Designing a nanobody against cysteine-rich CPCC

The starting design is a 121-residue nanobody modelled against helices and loops of cysteine-rich CPCC, a protein from Micromonosporaceae. All structures and binding outcomes here come from computation rather than experiment.

Target sequence: MSGPTGPVAAARTSGWATLAALPRLWNAAPVGEQSVPVACPCCASRTGGGTCPVCFWTDDGQTDTDADVVRGGPNGDLSLSHARLNFAVYGASHPRYQDMVRAPRPDELP

Starting nanobody: QVQLVESGGGSVQAGGSLRLSCAASGVTGSILIMGWFRQAPGKQREFVAAITIRGGSPYYADSVKGRFTITRDNAKNTMYLQMDSLKPEDTAVYYCNAIIRESPTIIASYWGQGTQVTVSS

A model of the two together, with the target as the first chain:
Amino acid sequence: MSGPTGPVAAARTSGWATLAALPRLWNAAPVGEQSVPVACPCCASRTGGGTCPVCFWTDDGQTDTDADVVRGGPNGDLSLSHARLNFAVYGASHPRYQDMVRAPRPDELP
Amino acid sequence: QVQLVESGGGSVQAGGSLRLSCAASGVTGSILIMGWFRQAPGKQREFVAAITIRGGSPYYADSVKGRFTITRDNAKNTMYLQMDSLKPEDTAVYYCNAIIRESPTIIASYWGQGTQVTVSS
Repeated sequence: MSGPTGPVAAARTSGWATLAALPRLWNAAPVGEQSVPVACPCCASRTGGGTCPVCFWTDDGQTDTDADVVRGGPNGDLSLSHARLNFAVYGASHPRYQDMVRAPRPDELP
Repeated sequence: QVQLVESGGGSVQAGGSLRLSCAASGVTGSILIMGWFRQAPGKQREFVAAITIRGGSPYYADSVKGRFTITRDNAKNTMYLQMDSLKPEDTAVYYCNAIIRESPTIIASYWGQGTQVTVSS
């Protein structure tokens, strides 16, 4: 009955781990950890570069500053900006990947 | 707290026009892109249009291209959707969305409550 935060504020859809992810972020770097895998530029999961298993964006070196550019490589006609929109709605960088992706593991959360 | 407030929805005859607005407030990070999605009863939410905040690059679904125009006012953190030549098929709740960089490692998506657009034949 007193369920979701509803119509009062913008719904935050960082996916499955909105508020519950914060405590895990504080505990994600145990003593002695050498490196943290590179964050996916599309979904921010720490999946180590390459083709992200969480959203299927392939890291081609794009950042926020050139996110609008369609580079035509492994991501085809997708720009990073478009992939980020798709992830927010479909949970994948493109709807064609929805059945191929998985949730991030706890050690992949930002 | 980030809030997205839509306005401008309403009822119009086919062939008419409406202009939607979405104002973002409470933003402490950088808005990367803002967009509109819509959902008709019994259907999946679908992409309509989006605009990047830094570059101003617009994106449109094929079903609205040439009829809808998305623009932005970065000073007001506000996005607009001019909807012309409206069809009954455009009837839906229209939701504002914003993708925000909150830290070097956090990108978050926010949604408004939605505004009803009804197009009568």

Numbering runs sequentially along each chain, without an antibody scheme. In the binder's CDR1, L32 rests against target D64, and I33 against target S81 and L85. In CDR2, A50 meets target L85, R54 meets target T65, and T52 and S57 hydrogen-bond to target D68. Binder Y59 hydrogen-bonds to target S79 and lies against H82.

In CDR3, R101 and E102 form salt bridges with target D64 and R12 respectively, while S109 and Y110 lie along the target's N-terminal stretch. Framework residues F37 and W111 cover target V89. This design is the first reference, and a variant replaces the reference only when predicted to bind better.

Q: Is the variant with I to N at position 99 and I to F at position 106 predicted to bind worse than the reference?

A: Yes, it is predicted to be worse. In the reference, CDR3 residue I99 grazes target R84 and L85, and I106 grazes target R12. The variant cannot be placed reliably. A polar amide may be a poor neighbour for L85, but either substitution could be responsible.

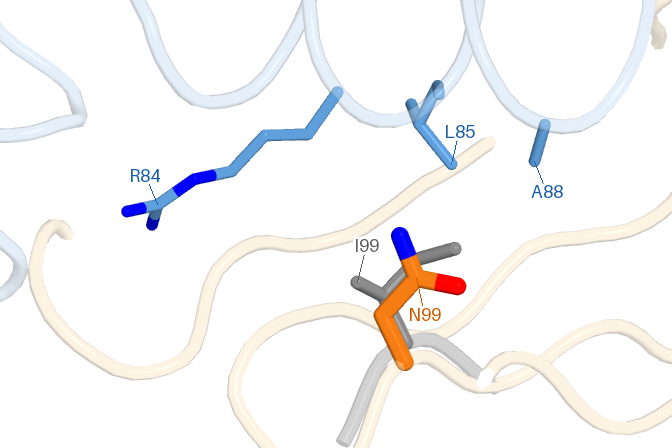
I to N at position 99, overlaid on the reference pose, with the old side chain gray, the new one orange and target R84, L85 and A88 blue. Here and below, any dashes link polar atoms that lie close in one sampled model; the discussion ignores those that don't recur across predictions.

Q: Is the variant with S to A at position 109 a stronger predicted binder than the reference?

A: No, it is computed to be equivalent. The serine lies against target T13, whereas alanine only brushes target A88. Elsewhere, binder F37 gains packing with target L85, and binder R101 with target D64. The hydroxyl appears dispensable, but with no improvement, S109 stays.

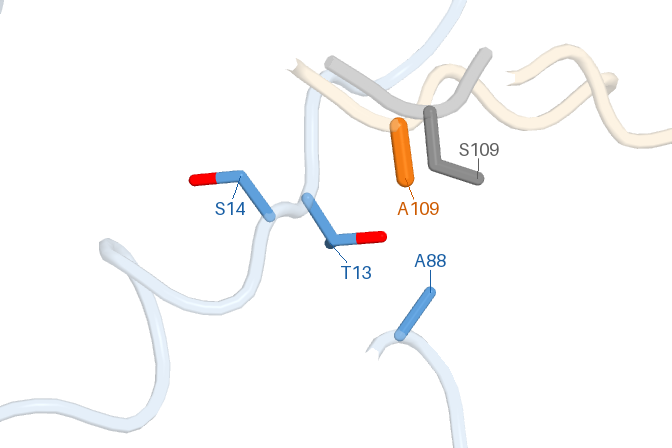
S to A at position 109, with target T13, S14 and A88.

Q: Which direction does predicted binding move with L to N at position 32?

A: Downward. The leucine sits against target D64, and the asparagine variant has no dependable pose. The side chains are similar in size, which suggests that leucine's nonpolar surface matters.

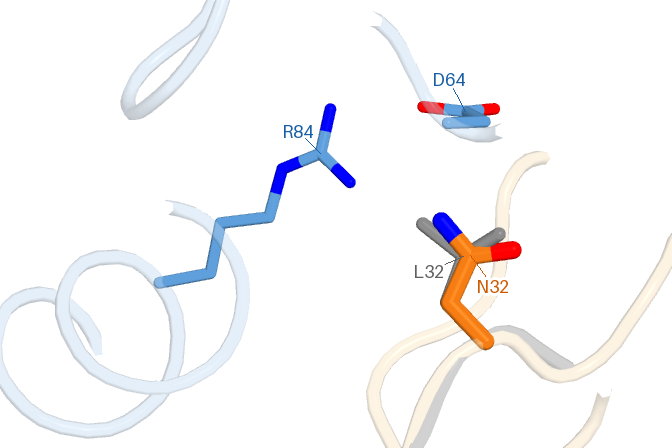
L to N at position 32, overlaid on the reference pose, with target D64 and R84.

Q: Do I to G at position 33 and R to G at position 54 leave modelled binding intact?

A: No, they impair it in the model. Binder I33 covers target S81 and L85, and R54 leans on target T65. The variant's placement is uncertain. Glycine removes both side chains and may loosen both loops, though the two effects cannot be separated.

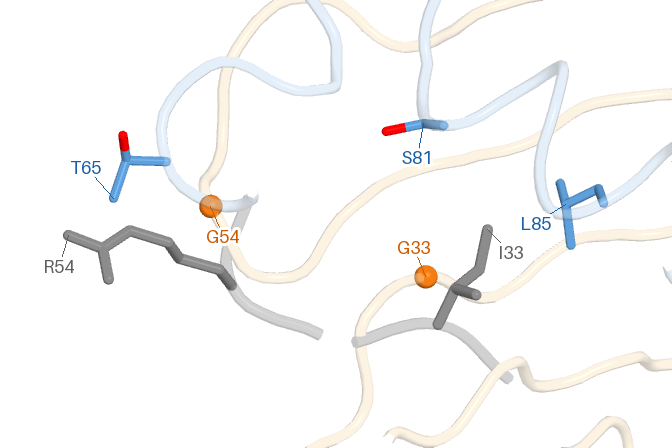
I to G at position 33 and R to G at position 54, with target T65, S81 and L85.

Q: What is the impact of Y to F at position 110 on predicted binding strength?

A: Predicted strength is about the same. The tyrosine contacts target A10 and R12, while phenylalanine holds no lasting contact. The binder shifts, and its Y59 gains packing with target S81. The lost contacts seem minor or compensated, and Y110 stays.

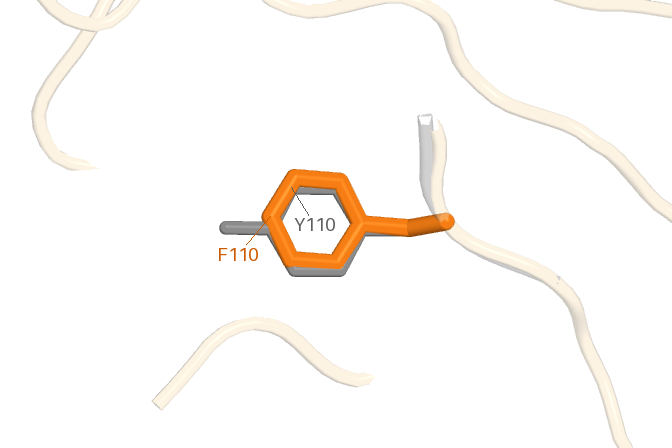
Y to F at position 110, with the reference overlaid on the new pose and no target residue near enough to draw.

Q: Is the variant with T to M at position 105 expected to bind worse than the reference?

A: No, it is expected to be equivalent. This CDR3 threonine skims target A44 and P110. Methionine skims these and R46 in an altered pose, so its extra length apparently finds nothing to fill. T105 stays.

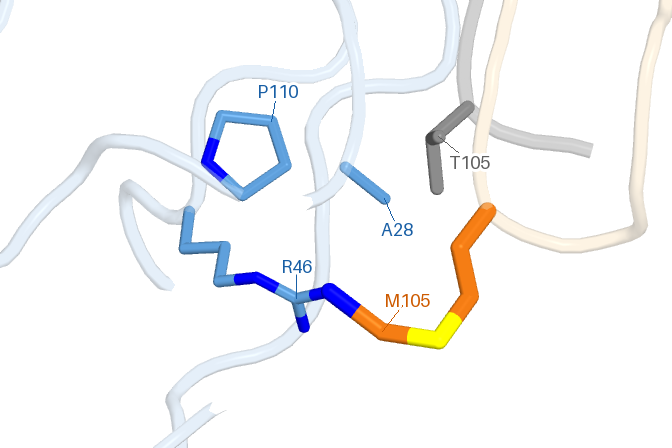
T to M at position 105, with target A28, R46 and P110.

Q: Is the variant with Y to D at position 59 a stronger predicted binder than the reference?

A: No, it is predicted to be weaker. Tyrosine supplies a hydrogen bond to target S79 and packing against H82, and the variant finds no convincing pose. Aspartate is probably too short to do both jobs, and its charge may be unwelcome near target D68.

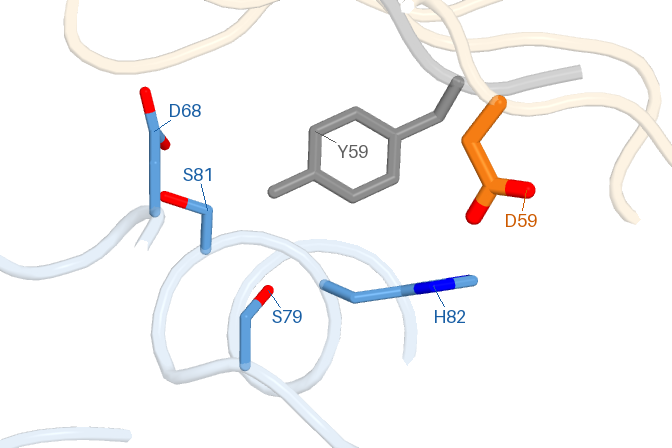
Y to D at position 59, with target D68, S79, S81 and H82.

Q: Which direction does computed binding move with L to H at position 32 and G to R at position 55?

A: Downward. Binder L32 rests on target D64, and G55 lightly meets target D68. The variant's contacts cannot be read with confidence. Arginine might seem a natural partner for D68, but losing glycine's flexibility or leucine's packing could outweigh any attraction.

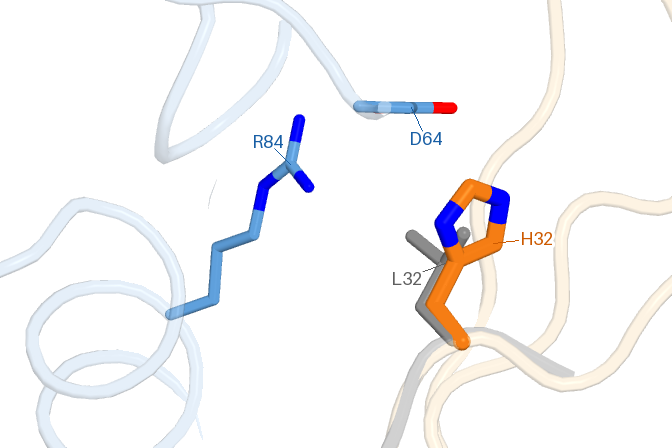
L to H at position 32, overlaid on the reference pose, with target D64 and R84.

Q: Does A to D at position 108 leave predicted binding intact?

A: No, it impairs predicted binding. This CDR3 alanine makes marginal contact with target R12, and the aspartate variant has no reliable placement. The contacts do not explain the loss, but a nearby opposite charge clearly guarantees no gain.

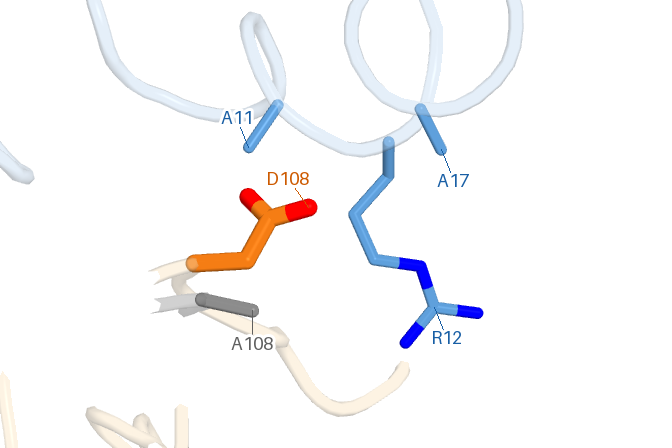
A to D at position 108, with target A11, R12 and A17.

Q: What is the impact of S to T at position 57 and I to G at position 106 on modelled binding strength?

A: Modelled strength increases, and both substitutions enter the reference. Threonine keeps serine's hydrogen bond to target D68, while glycine gives up isoleucine's faint contact with target R12. The pose moves, and binder Y110 also loses its packing with R12. Threonine's branch may steady the hydrogen bond, or glycine may let CDR3 relax; neither is tested alone.

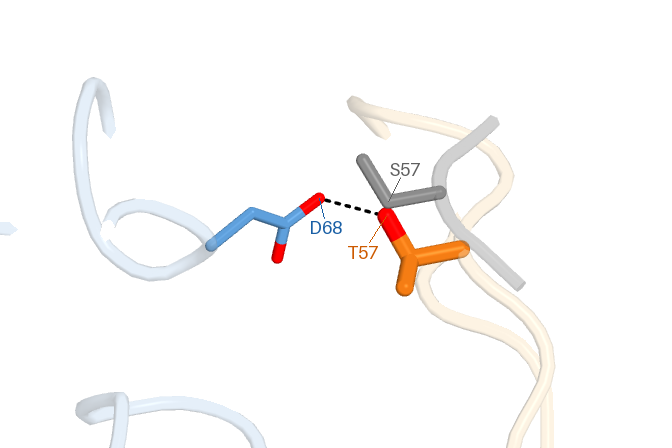
S to T at position 57, with target D68.

Q: Is the variant with T to N at position 52 and Y to N at position 59 predicted to bind worse than the reference?

A: Yes, it is predicted to be far worse. Binder T52 both hydrogen-bonds to and presses against target D68. Y59 bonds to target S79 and now covers H82 and L85. No trustworthy pose emerges for the variant. Asparagine can form hydrogen bonds, but probably reproduces neither threonine's geometry nor tyrosine's reach and broad ring.

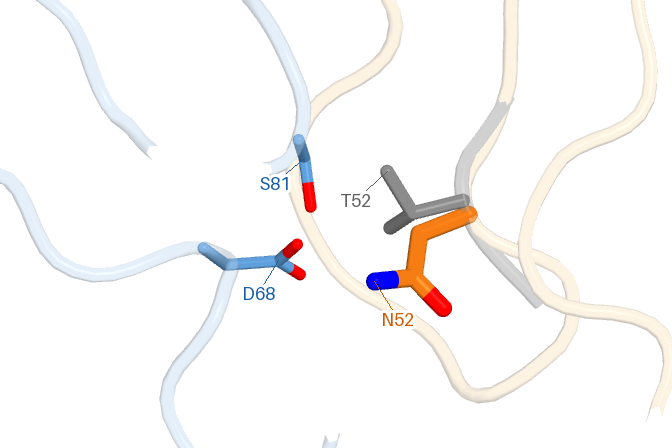
T to N at position 52, overlaid on the reference pose, with target D68 and S81.

Q: Is the variant with L to H at position 32 alone a stronger predicted binder than the reference?

A: No, it is computed to be weaker. Histidine trades leucine's contact with target D64 for packing and hydrogen bonds with target S81 and R84. Those bonds may not repay the cost of stripping water from polar groups. As with asparagine, a polar replacement fares worse than leucine.

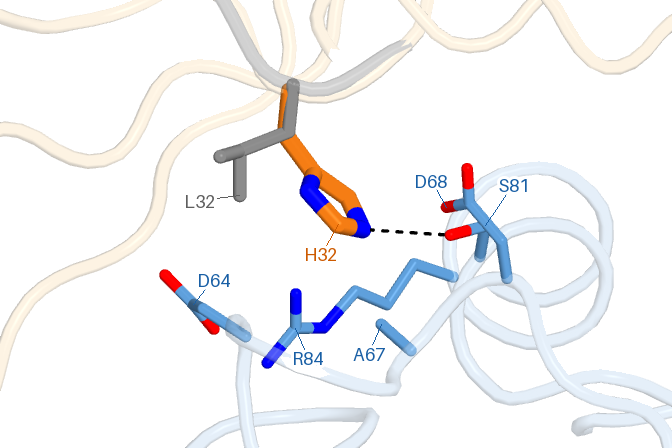
L to H at position 32, with the reference overlaid on the new pose beside target D64, A67, D68, S81 and R84.

Q: Which direction does predicted binding move with S to A at position 109 in the present reference?

A: Nowhere; it stays essentially flat. Here serine has no persistent contact, and alanine grazes target A11, R12 and T13. The pose changes, bringing binder Q1 against target A9, and binder V2 and L4 to target A10, while binder I99 loses its packing with target R84. These changes may cancel, and S109 stays.

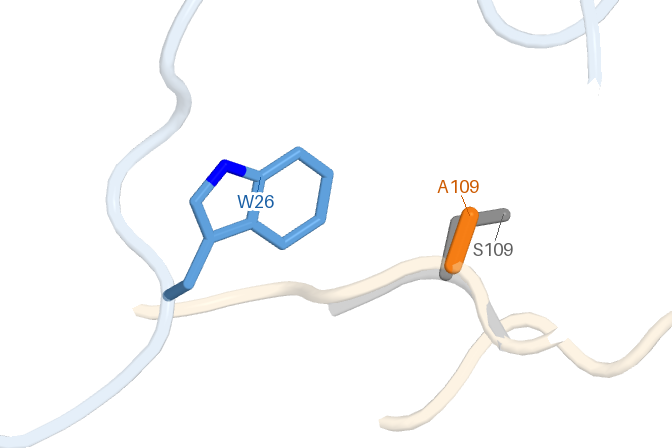
S to A at position 109, with the reference overlaid on the new pose and target W26 drawn.

Q: Does P to L at position 58 leave predicted binding intact?

A: Yes, and it greatly improves predicted binding, so L58 joins the reference. Neither side chain makes a steady target contact, but the binder repositions and neighbouring T57 gains packing against target D68. Removing proline's backbone constraint may let CDR2 settle better, although the contacts alone do not explain so large a gain.

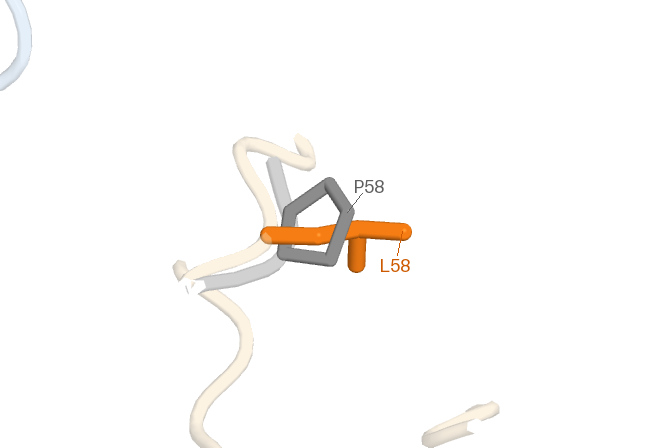
P to L at position 58, with the reference overlaid on the new pose and no target residue near enough to draw.

Q: What is the impact of G to I at position 106 and S to T at position 109 on computed binding strength?

A: Computed strength decreases. In a shifted pose, the restored isoleucine brushes target P110, where glycine has no stable contact. Threonine, like the serine it replaces, only grazes target A88. Branched side chains may hinder CDR3, but these slight contacts do not identify the cause.

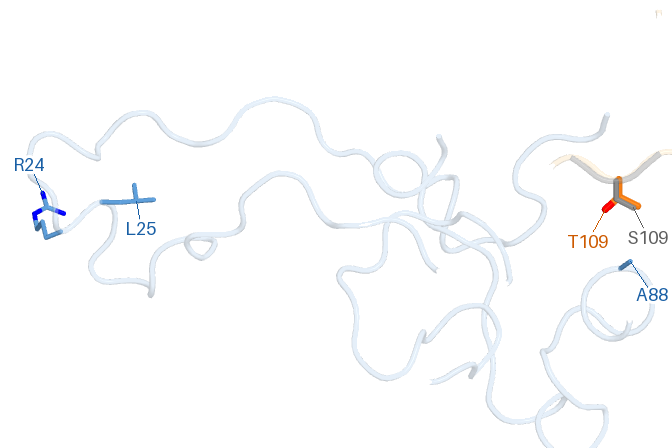
S to T at position 109, with target R24, L25 and A88.

Q: Is the variant with N to Q at position 97 and I to E at position 99 expected to bind worse than the reference?

A: Yes, it is expected to be far worse. Binder N97 lightly touches target L85 and A88, while I99 nestles against target R84 and L85. The variant cannot be positioned confidently. Glutamate could in principle pair with R84, but burying charge beside L85 is probably costly, and the longer glutamine may add crowding.

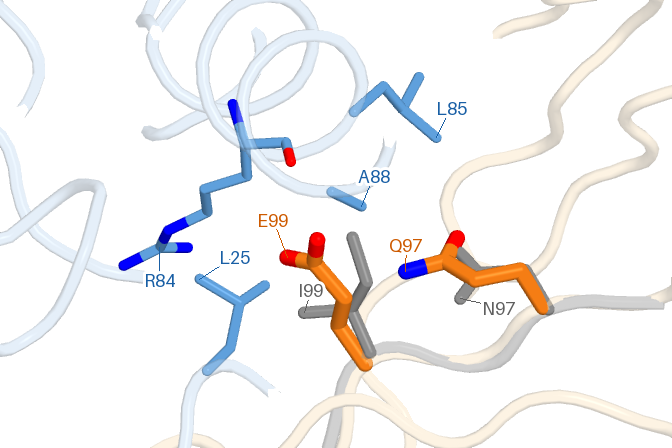
I to E at position 99 and N to Q at position 97, overlaid on the reference pose, with target L25, R84, L85 and A88.

The best design carries S to T at position 57, P to L at position 58 and I to G at position 106. It is predicted to bind far better than the start, with moderate confidence in the modelled interface.

Final nanobody: QVQLVESGGGSVQAGGSLRLSCAASGVTGSILIMGWFRQAPGKQREFVAAITIRGGTLYYADSVKGRFTITRDNAKNTMYLQMDSLKPEDTAVYYCNAIIRESPTGIASYWGQGTQVTVSS

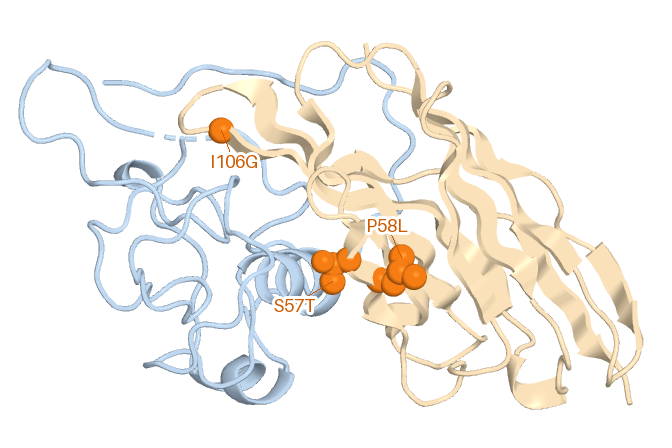
The whole final complex, with the target pale blue, the binder pale orange and side chains that differ from the start as orange spheres.

The predictions favor a nonpolar cover over the target's helical L85, A88 and V89, supplied by binder I33, F37, F47, A50, I99 and W111. Beside it, they favor threonines at 52 and 57 bonding to target D68, and tyrosine at 59 reaching from target S79 to L85. At target D64, the best design keeps L32 for packing and R101 for a salt bridge. Leucine in place of proline at 58 gives the clearest single gain, apparently indirectly, while glycine at 106 has support only from paired substitutions.

The predictions disfavor polar replacements at binder position 32 and aspartate at 59 or 108. Paired substitutions also caution against polar or charged residues at 99, asparagines at 52 and 59, and glycines at 33 and 54. The single substitutions at 105, 109 and 110 make little predicted difference. Overall, the predictions favor preserving existing packing over trading it for a possible hydrogen bond or salt bridge.